Q: The target is the ribonuclease VapC from Bacillota, and the design is a 70-residue minibinder.

Target sequence: MKREAWLVDTSVITYARGKDHPYKAACARILLEIAGGFFAREHGVPVVDTEVFQEILYRYGMEQKWETAVAVCQDLLAIGLRVLAVGRPEVETMIDLAEKYGRRGVRPRDLVHAAVMVRNGIRRIITADTHFDLIEEVERIDPLSFPAKGMEI

Starting binder: MDYEKMSAEELYKIAQKLVAELKKSDPKVAAFAQSQAEVEMKENPKSGSTAEFLLIIVLFLIEILRRRRQ

Structure prediction before any mutation:
Amino acid sequence: MKREAWLVDTSVITYARGKDHPYKAACARILLEIAGGFFAREHGVPVVDTEVFQEILYRYGMEQKWETAVAVCQDLLAIGLRVLAVGRPEVETMIDLAEKYGRRGVRPRDLVHAAVMVRNGIRRIITADTHFDLIEEVERIDPLSFPAKGMEI
Amino acid sequence: MDYEKMSAEELYKIAQKLVAELKKSDPKVAAFAQSQAEVEMKENPKSGSTAEFLLIIVLFLIEILRRRRQ
Repeated sequence: MKREAWLVDTSVITYARGKDHPYKAACARILLEIAGGFFAREHGVPVVDTEVFQEILYRYGMEQKWETAVAVCQDLLAIGLRVLAVGRPEVETMIDLAEKYGRRGVRPRDLVHAAVMVRNGIRRIITADTHFDLIEEVERIDPLSFPAKGMEI
Repeated sequence: MDYEKMSAEELYKIAQKLVAELKKSDPKVAAFAQSQAEVEMKENPKSGSTAEFLLIIVLFLIEILRRRRQ
């Protein structure tokens, strides 16, 4: 049986580590389930792409929080997330998706993730970013709708 | 002990004790949980959401340690 891969978007990581927000607890649970191996048992292979790391460095670096940026990236590598590359096939797909979806308000970084998903046969992305609802090739899973296992009292 | 009624400071101390115990069997998971708790306390001190966040970590650590006893 083929294990299904799930792309984990930058928003999951930044909400979990950010200030008070309705998504914070849900995103934290998802990351802990990944770190603890529960995600792999219940759902499938959690992945990120290399663009997630650029987004984290940009997000925190623009706020001059470089220590946070480095720590977050190191934590993601330490929990063993599969990191998918962005190579020429992803670039070609990204350009096709930009032509198809760019005018609908999808952002360039969203297209990078979508291209990685298309090229790797990945259907599902966990993200708070509703722009992914505009991209027919992928299915957005809202962190608030994501089932939590083993973390209920 | 009702963890849901505890302060962020109380939950943080419990998390630290649980991390210390987990380090012997699952050092990478323990380090990740510690990092999340430390960042939360540093960046969001005394907020109500901080206690909720730390509760999630404590319950997670309890569950992992419970499975190790089997």

A: All structures and effects of substitutions here are inferred by computation, and none is measured.

Q: The first round is N44D, in a binder loop. Is predicted binding increased, decreased or unchanged?

A: Decreased. N44 hydrogen-bonds to the backbone of target G18, whereas D44 finds no stable partner, and binder I56 also loses target R29. The likely cause is that aspartate cannot donate a hydrogen bond as an amide can.

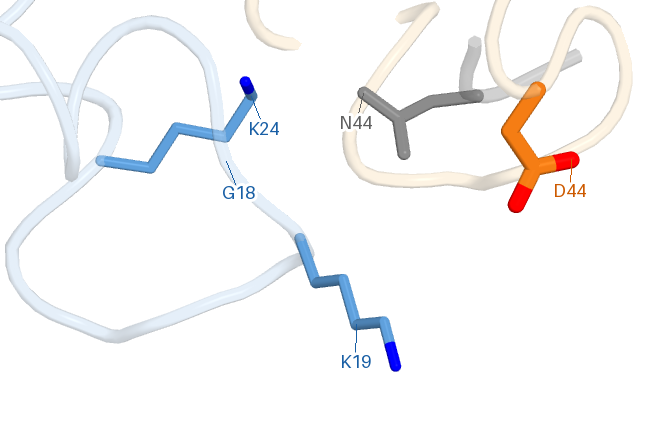
N44D near target G18, K19 and K24, with the old side chain gray, the new one orange and target residues blue. Only one of the repeated predictions is pictured each time, with dashes for its possible hydrogen bonds; the text follows the consensus of the predictions, so the two can differ.

Q: Does I56H, in the binder's third helix, strengthen or weaken the modelled complex?

A: It weakens it. Isoleucine lies against target A25 and R29, while histidine keeps only A25. Binder Q36 gains a hydrogen bond to target R17, but a polar ring seems a poor replacement for hydrocarbon here.

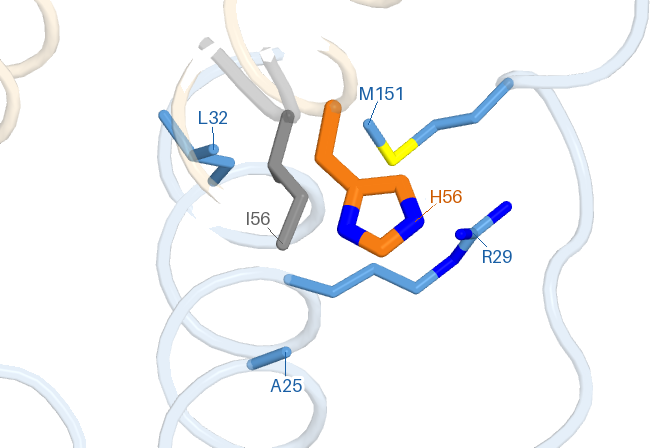
I56H with target A25, R29, L32 and M151.

Q: Does E43D, in the second helix, damage the interface?

A: No, predicted binding holds. Glutamate only grazes target R17, and the shorter aspartate only grazes target T68, so little appears to be at stake.

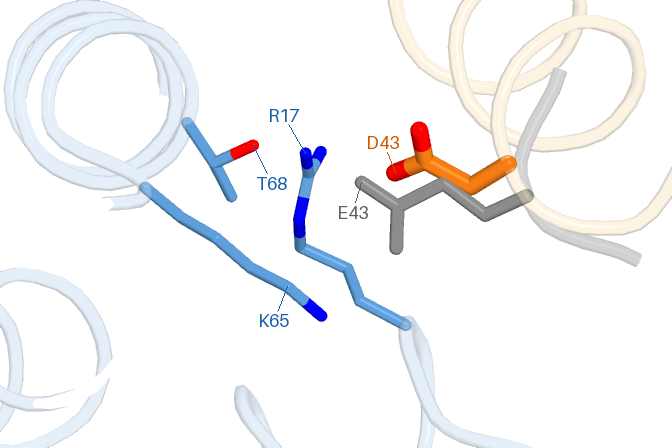
E43D with target R17, K65 and T68.

Q: Does E4T, near the binder's N-terminus, weaken or strengthen the association?

A: Neither, in the prediction. This loop position has no lasting contact with the target before or after.

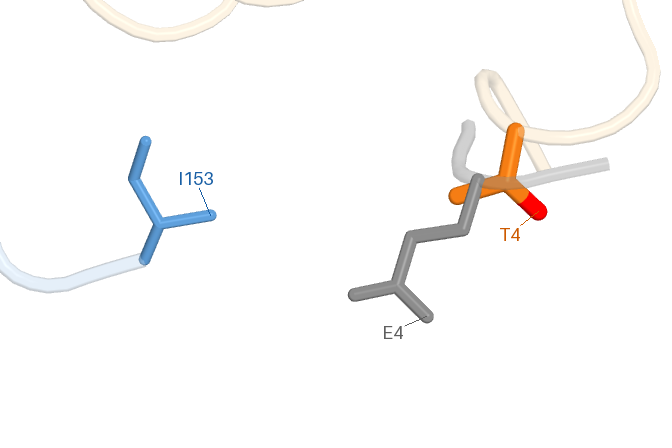
E4T and target I153.

Q: Is V29W, in the second helix, expected to be affinity-enhancing, affinity-reducing or neutral?

A: Strongly affinity-reducing. Valine just brushes target A35, yet with tryptophan the binder can no longer be placed reliably on the target. The large ring may not fit, though there are no dependable contacts to confirm that.

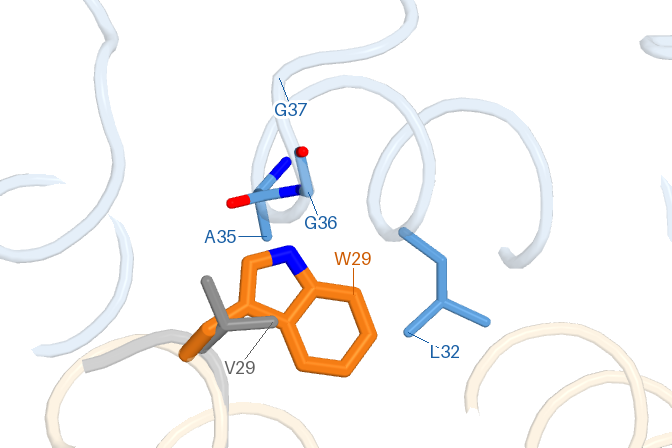
V29W with target L32, A35, G36 and G37.

Q: Give me a call on E4Y, back in the N-terminal loop: keep, cut or indifferent?

A: Indifferent; predicted binding is flat. Tyrosine does not engage the target either. Elsewhere, binder Q36 bonds to target R17 and binder E43 forms a salt bridge with target K65, while binder I56 loses target R29, to no net effect.

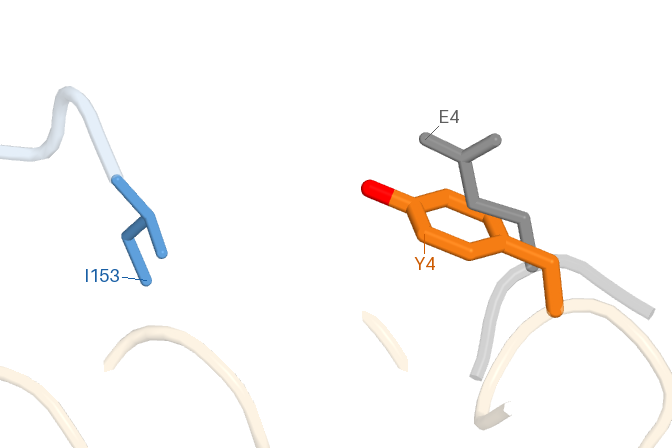
E4Y and target I153.

Q: Does V29S increase, decrease or leave unchanged the predicted binding?

A: It decreases it, though less than tryptophan does, and again the binder's placement is uncertain. Since a bulky residue and a small polar one both lose, valine's compact, nonpolar shape may matter more than its light touch on target A35 suggests.

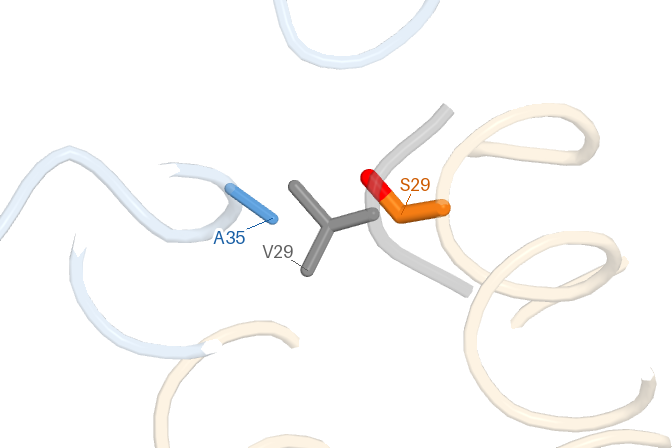
V29S beside target A35.

Q: Does I56F strengthen or weaken the modelled complex?

A: It weakens it. Phenylalanine keeps target R29 and trades A25 for L32 and M151. Binder Q36 also bonds to target R17, and binder K42 pairs with target E67. These contacts don't explain the loss, but together with histidine it suggests that rings fit badly here.

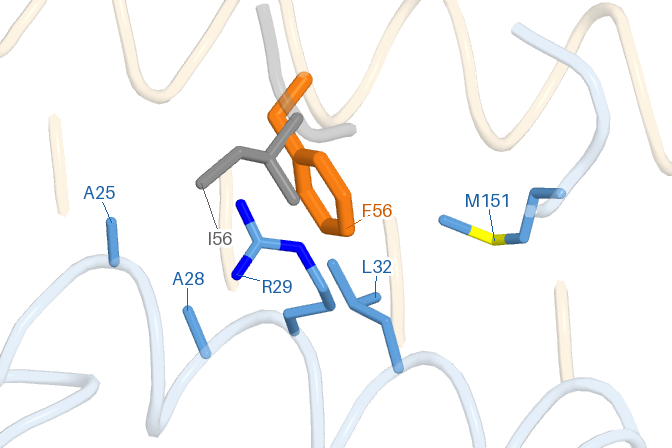
I56F with target A25, A28, R29, L32 and M151.

Q: Does I56L damage the interface?

A: No, binding likely holds. Leucine rests on target A28, R29 and L32 instead of A25 and R29, and binder E43 gains a salt bridge to target K65. A branched aliphatic side chain of this size apparently suffices. The working design is still the starting sequence.

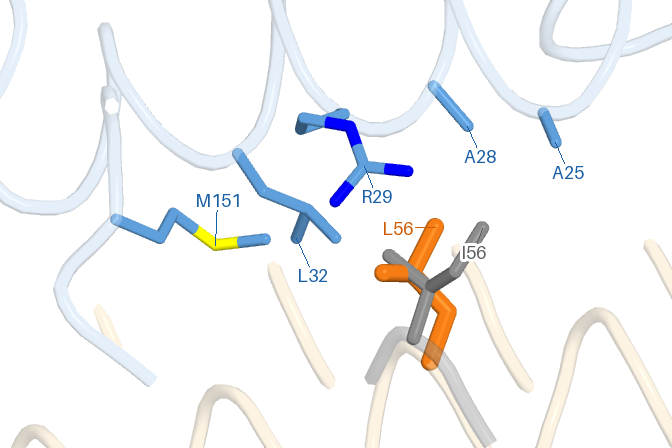
I56L with target A25, A28, R29, L32 and M151.

Q: Does F53I, in the third helix, weaken or strengthen the association?

A: It is predicted to strengthen it. Phenylalanine sits against target K24 and A28, and isoleucine against K24 and A25. Binder Q36 also gains hydrogen bonds to target R17 and the backbone of target A16. The smaller side chain may let the binder settle more snugly on this helix. F53I enters the working design.

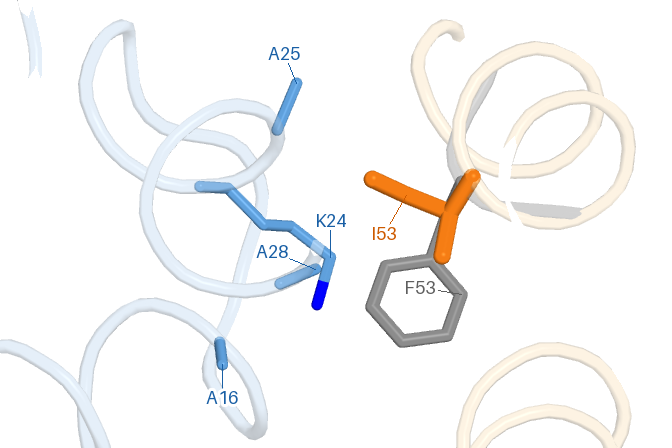
F53I with target A16, K24, A25 and A28.

Q: Is F32M, in the second helix, expected to be affinity-enhancing, affinity-reducing or neutral?

A: Strongly affinity-reducing. Phenylalanine spans target L31, L32, A35, D75 and I79, while methionine retains only L31 and I79. Binder F60 picks up target M151, but a thin, flexible chain probably cannot fill this largely hydrophobic patch as the ring does.

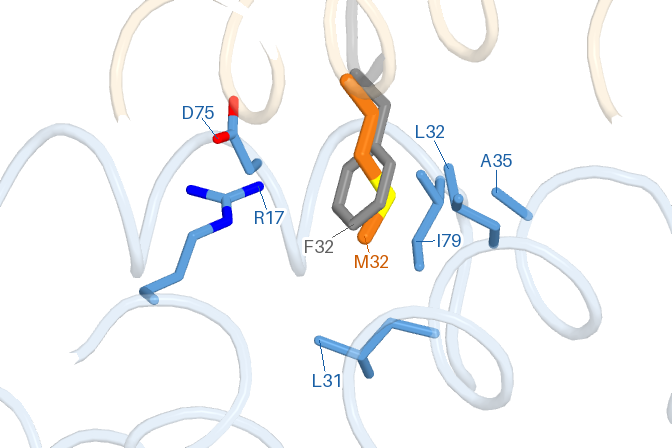
F32M with target R17, L31, L32, A35, D75 and I79.

Q: What about I57K, in the third helix: keep, cut or indifferent?

A: Cut; predicted binding worsens sharply. Isoleucine makes only slight contact with target L32, yet the lysine variant has no trustworthy bound position. A charge in nonpolar surroundings could upset the interface or the binder's own packing, but the contacts cannot settle this.

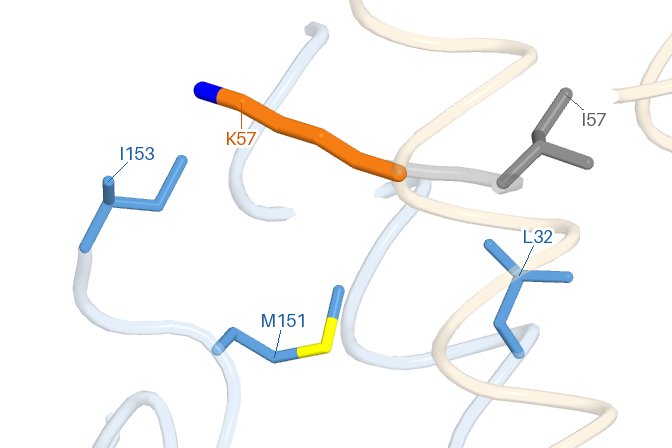
I57K laid onto the earlier design's pose, with target L32, M151 and I153.

Q: With L59K, on the same helix, is predicted binding increased, decreased or unchanged?

A: Unchanged. Leucine and lysine both lean on target I153, and binder F60 gains contact with target M151. Lysine's hydrocarbon stem can plausibly stand in for leucine while its charge stays in water.

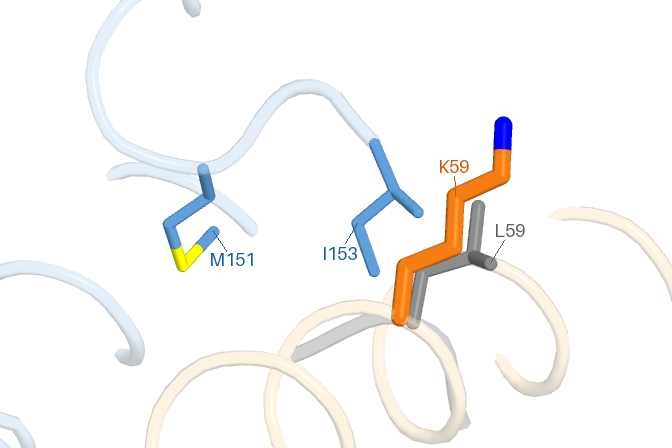
L59K with target M151 and I153.

Q: Does S47D, in the loop before the third helix, strengthen or weaken the modelled complex?

A: It strengthens it. Serine scarcely reaches target D20, whereas aspartate nestles against it and hydrogen-bonds to its backbone. Binder F60 also meets target M151. The new backbone bond seems to outweigh having two negative charges close together. S47D joins F53I in the working design.

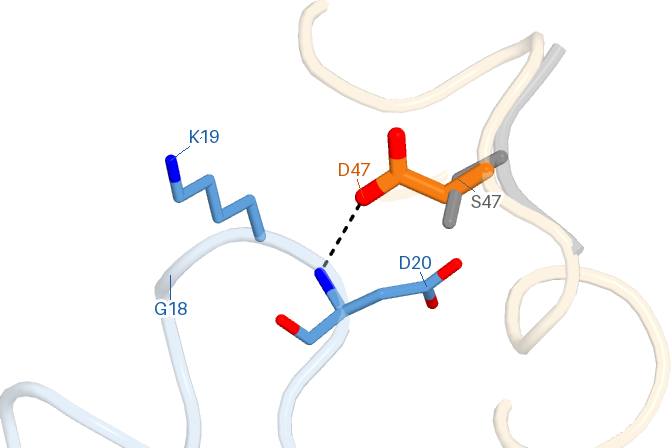
S47D with target G18, K19 and D20.

Q: Does V39Q, in the second helix, damage the interface?

A: No, it likely benefits binding. Valine simply rests on target R17, while glutamine keeps that contact and hydrogen-bonds to both its side chain and its backbone. Nearby, binder Q36 packs against R17, binder K42 forms a salt bridge with target E67, and binder E43 bonds to target T68. An amide that both donates and accepts hydrogen bonds appears well suited to this polar spot. The working design takes V39Q.

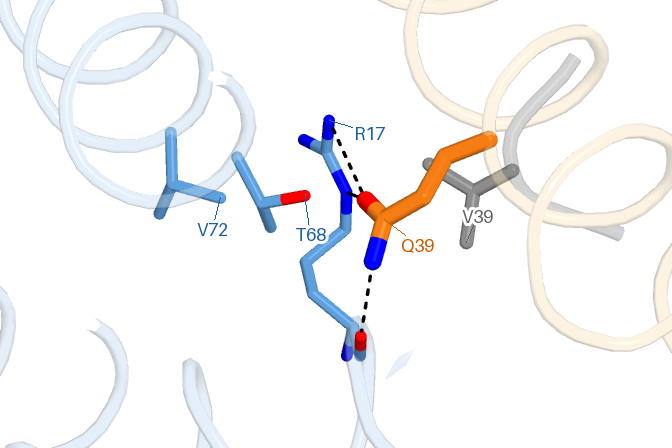
V39Q with target R17, T68 and V72.

Q: Does S49Q, at the start of the third helix, weaken or strengthen the association?

A: Neither, as modelled. Serine bonds to target D20 through its backbone and side chain. Glutamine instead lies against target D20 and K24 and bonds to the backbone of target H21. Meanwhile, binder N44 loses its bond to target G18, and binder D47 and G48 lose theirs to D20. Gains and losses seem to cancel, and S49 stays.

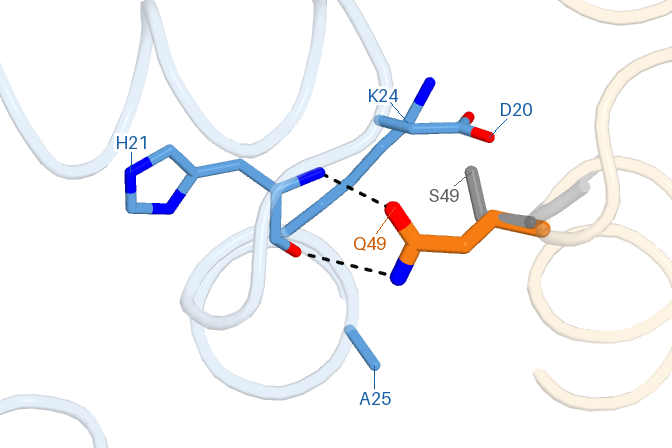
S49Q with target D20, H21, K24 and A25.

Q: Which design is best overall?

A: The one carrying F53I, S47D and V39Q. It is predicted to bind far better than the start, and its interface is modelled with confidence.

Final binder: MDYEKMSAEELYKIAQKLVAELKKSDPKVAAFAQSQAEQEMKENPKDGSTAEILLIIVLFLIEILRRRRQ

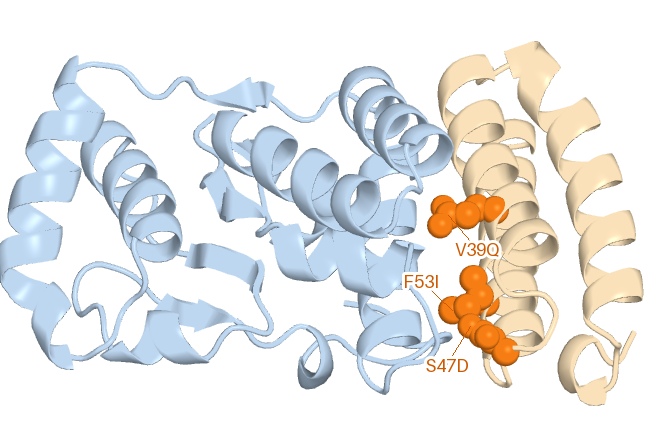
The final complex, with the target pale blue, the binder pale orange and the substituted side chains as orange spheres.

Q: What does this target want from a binder?

A: The predictions favor a hydrophobic face beside a set of hydrogen bonds. On that face, binder F32 covers the patch around target L31, L32 and I79. Isoleucine at binder 53 and isoleucine or leucine at 56 suit the target helix running from K24 to L32. Binder V29 and I57 look worth keeping despite their light contacts. Binder F60, E63, I64 and R67 gather around target F38, though their importance is untested.

On the polar side, the predictions favor glutamine at binder 39 for target R17, asparagine at 44 for the backbone of target G18, and aspartate at 47 for the backbone of target D20. Binder positions 4, 43, 49 and 59 tolerate the substitutions tried. The changes to avoid are rings at 56, tryptophan or serine at 29, methionine at 32, aspartate at 44 and lysine at 57.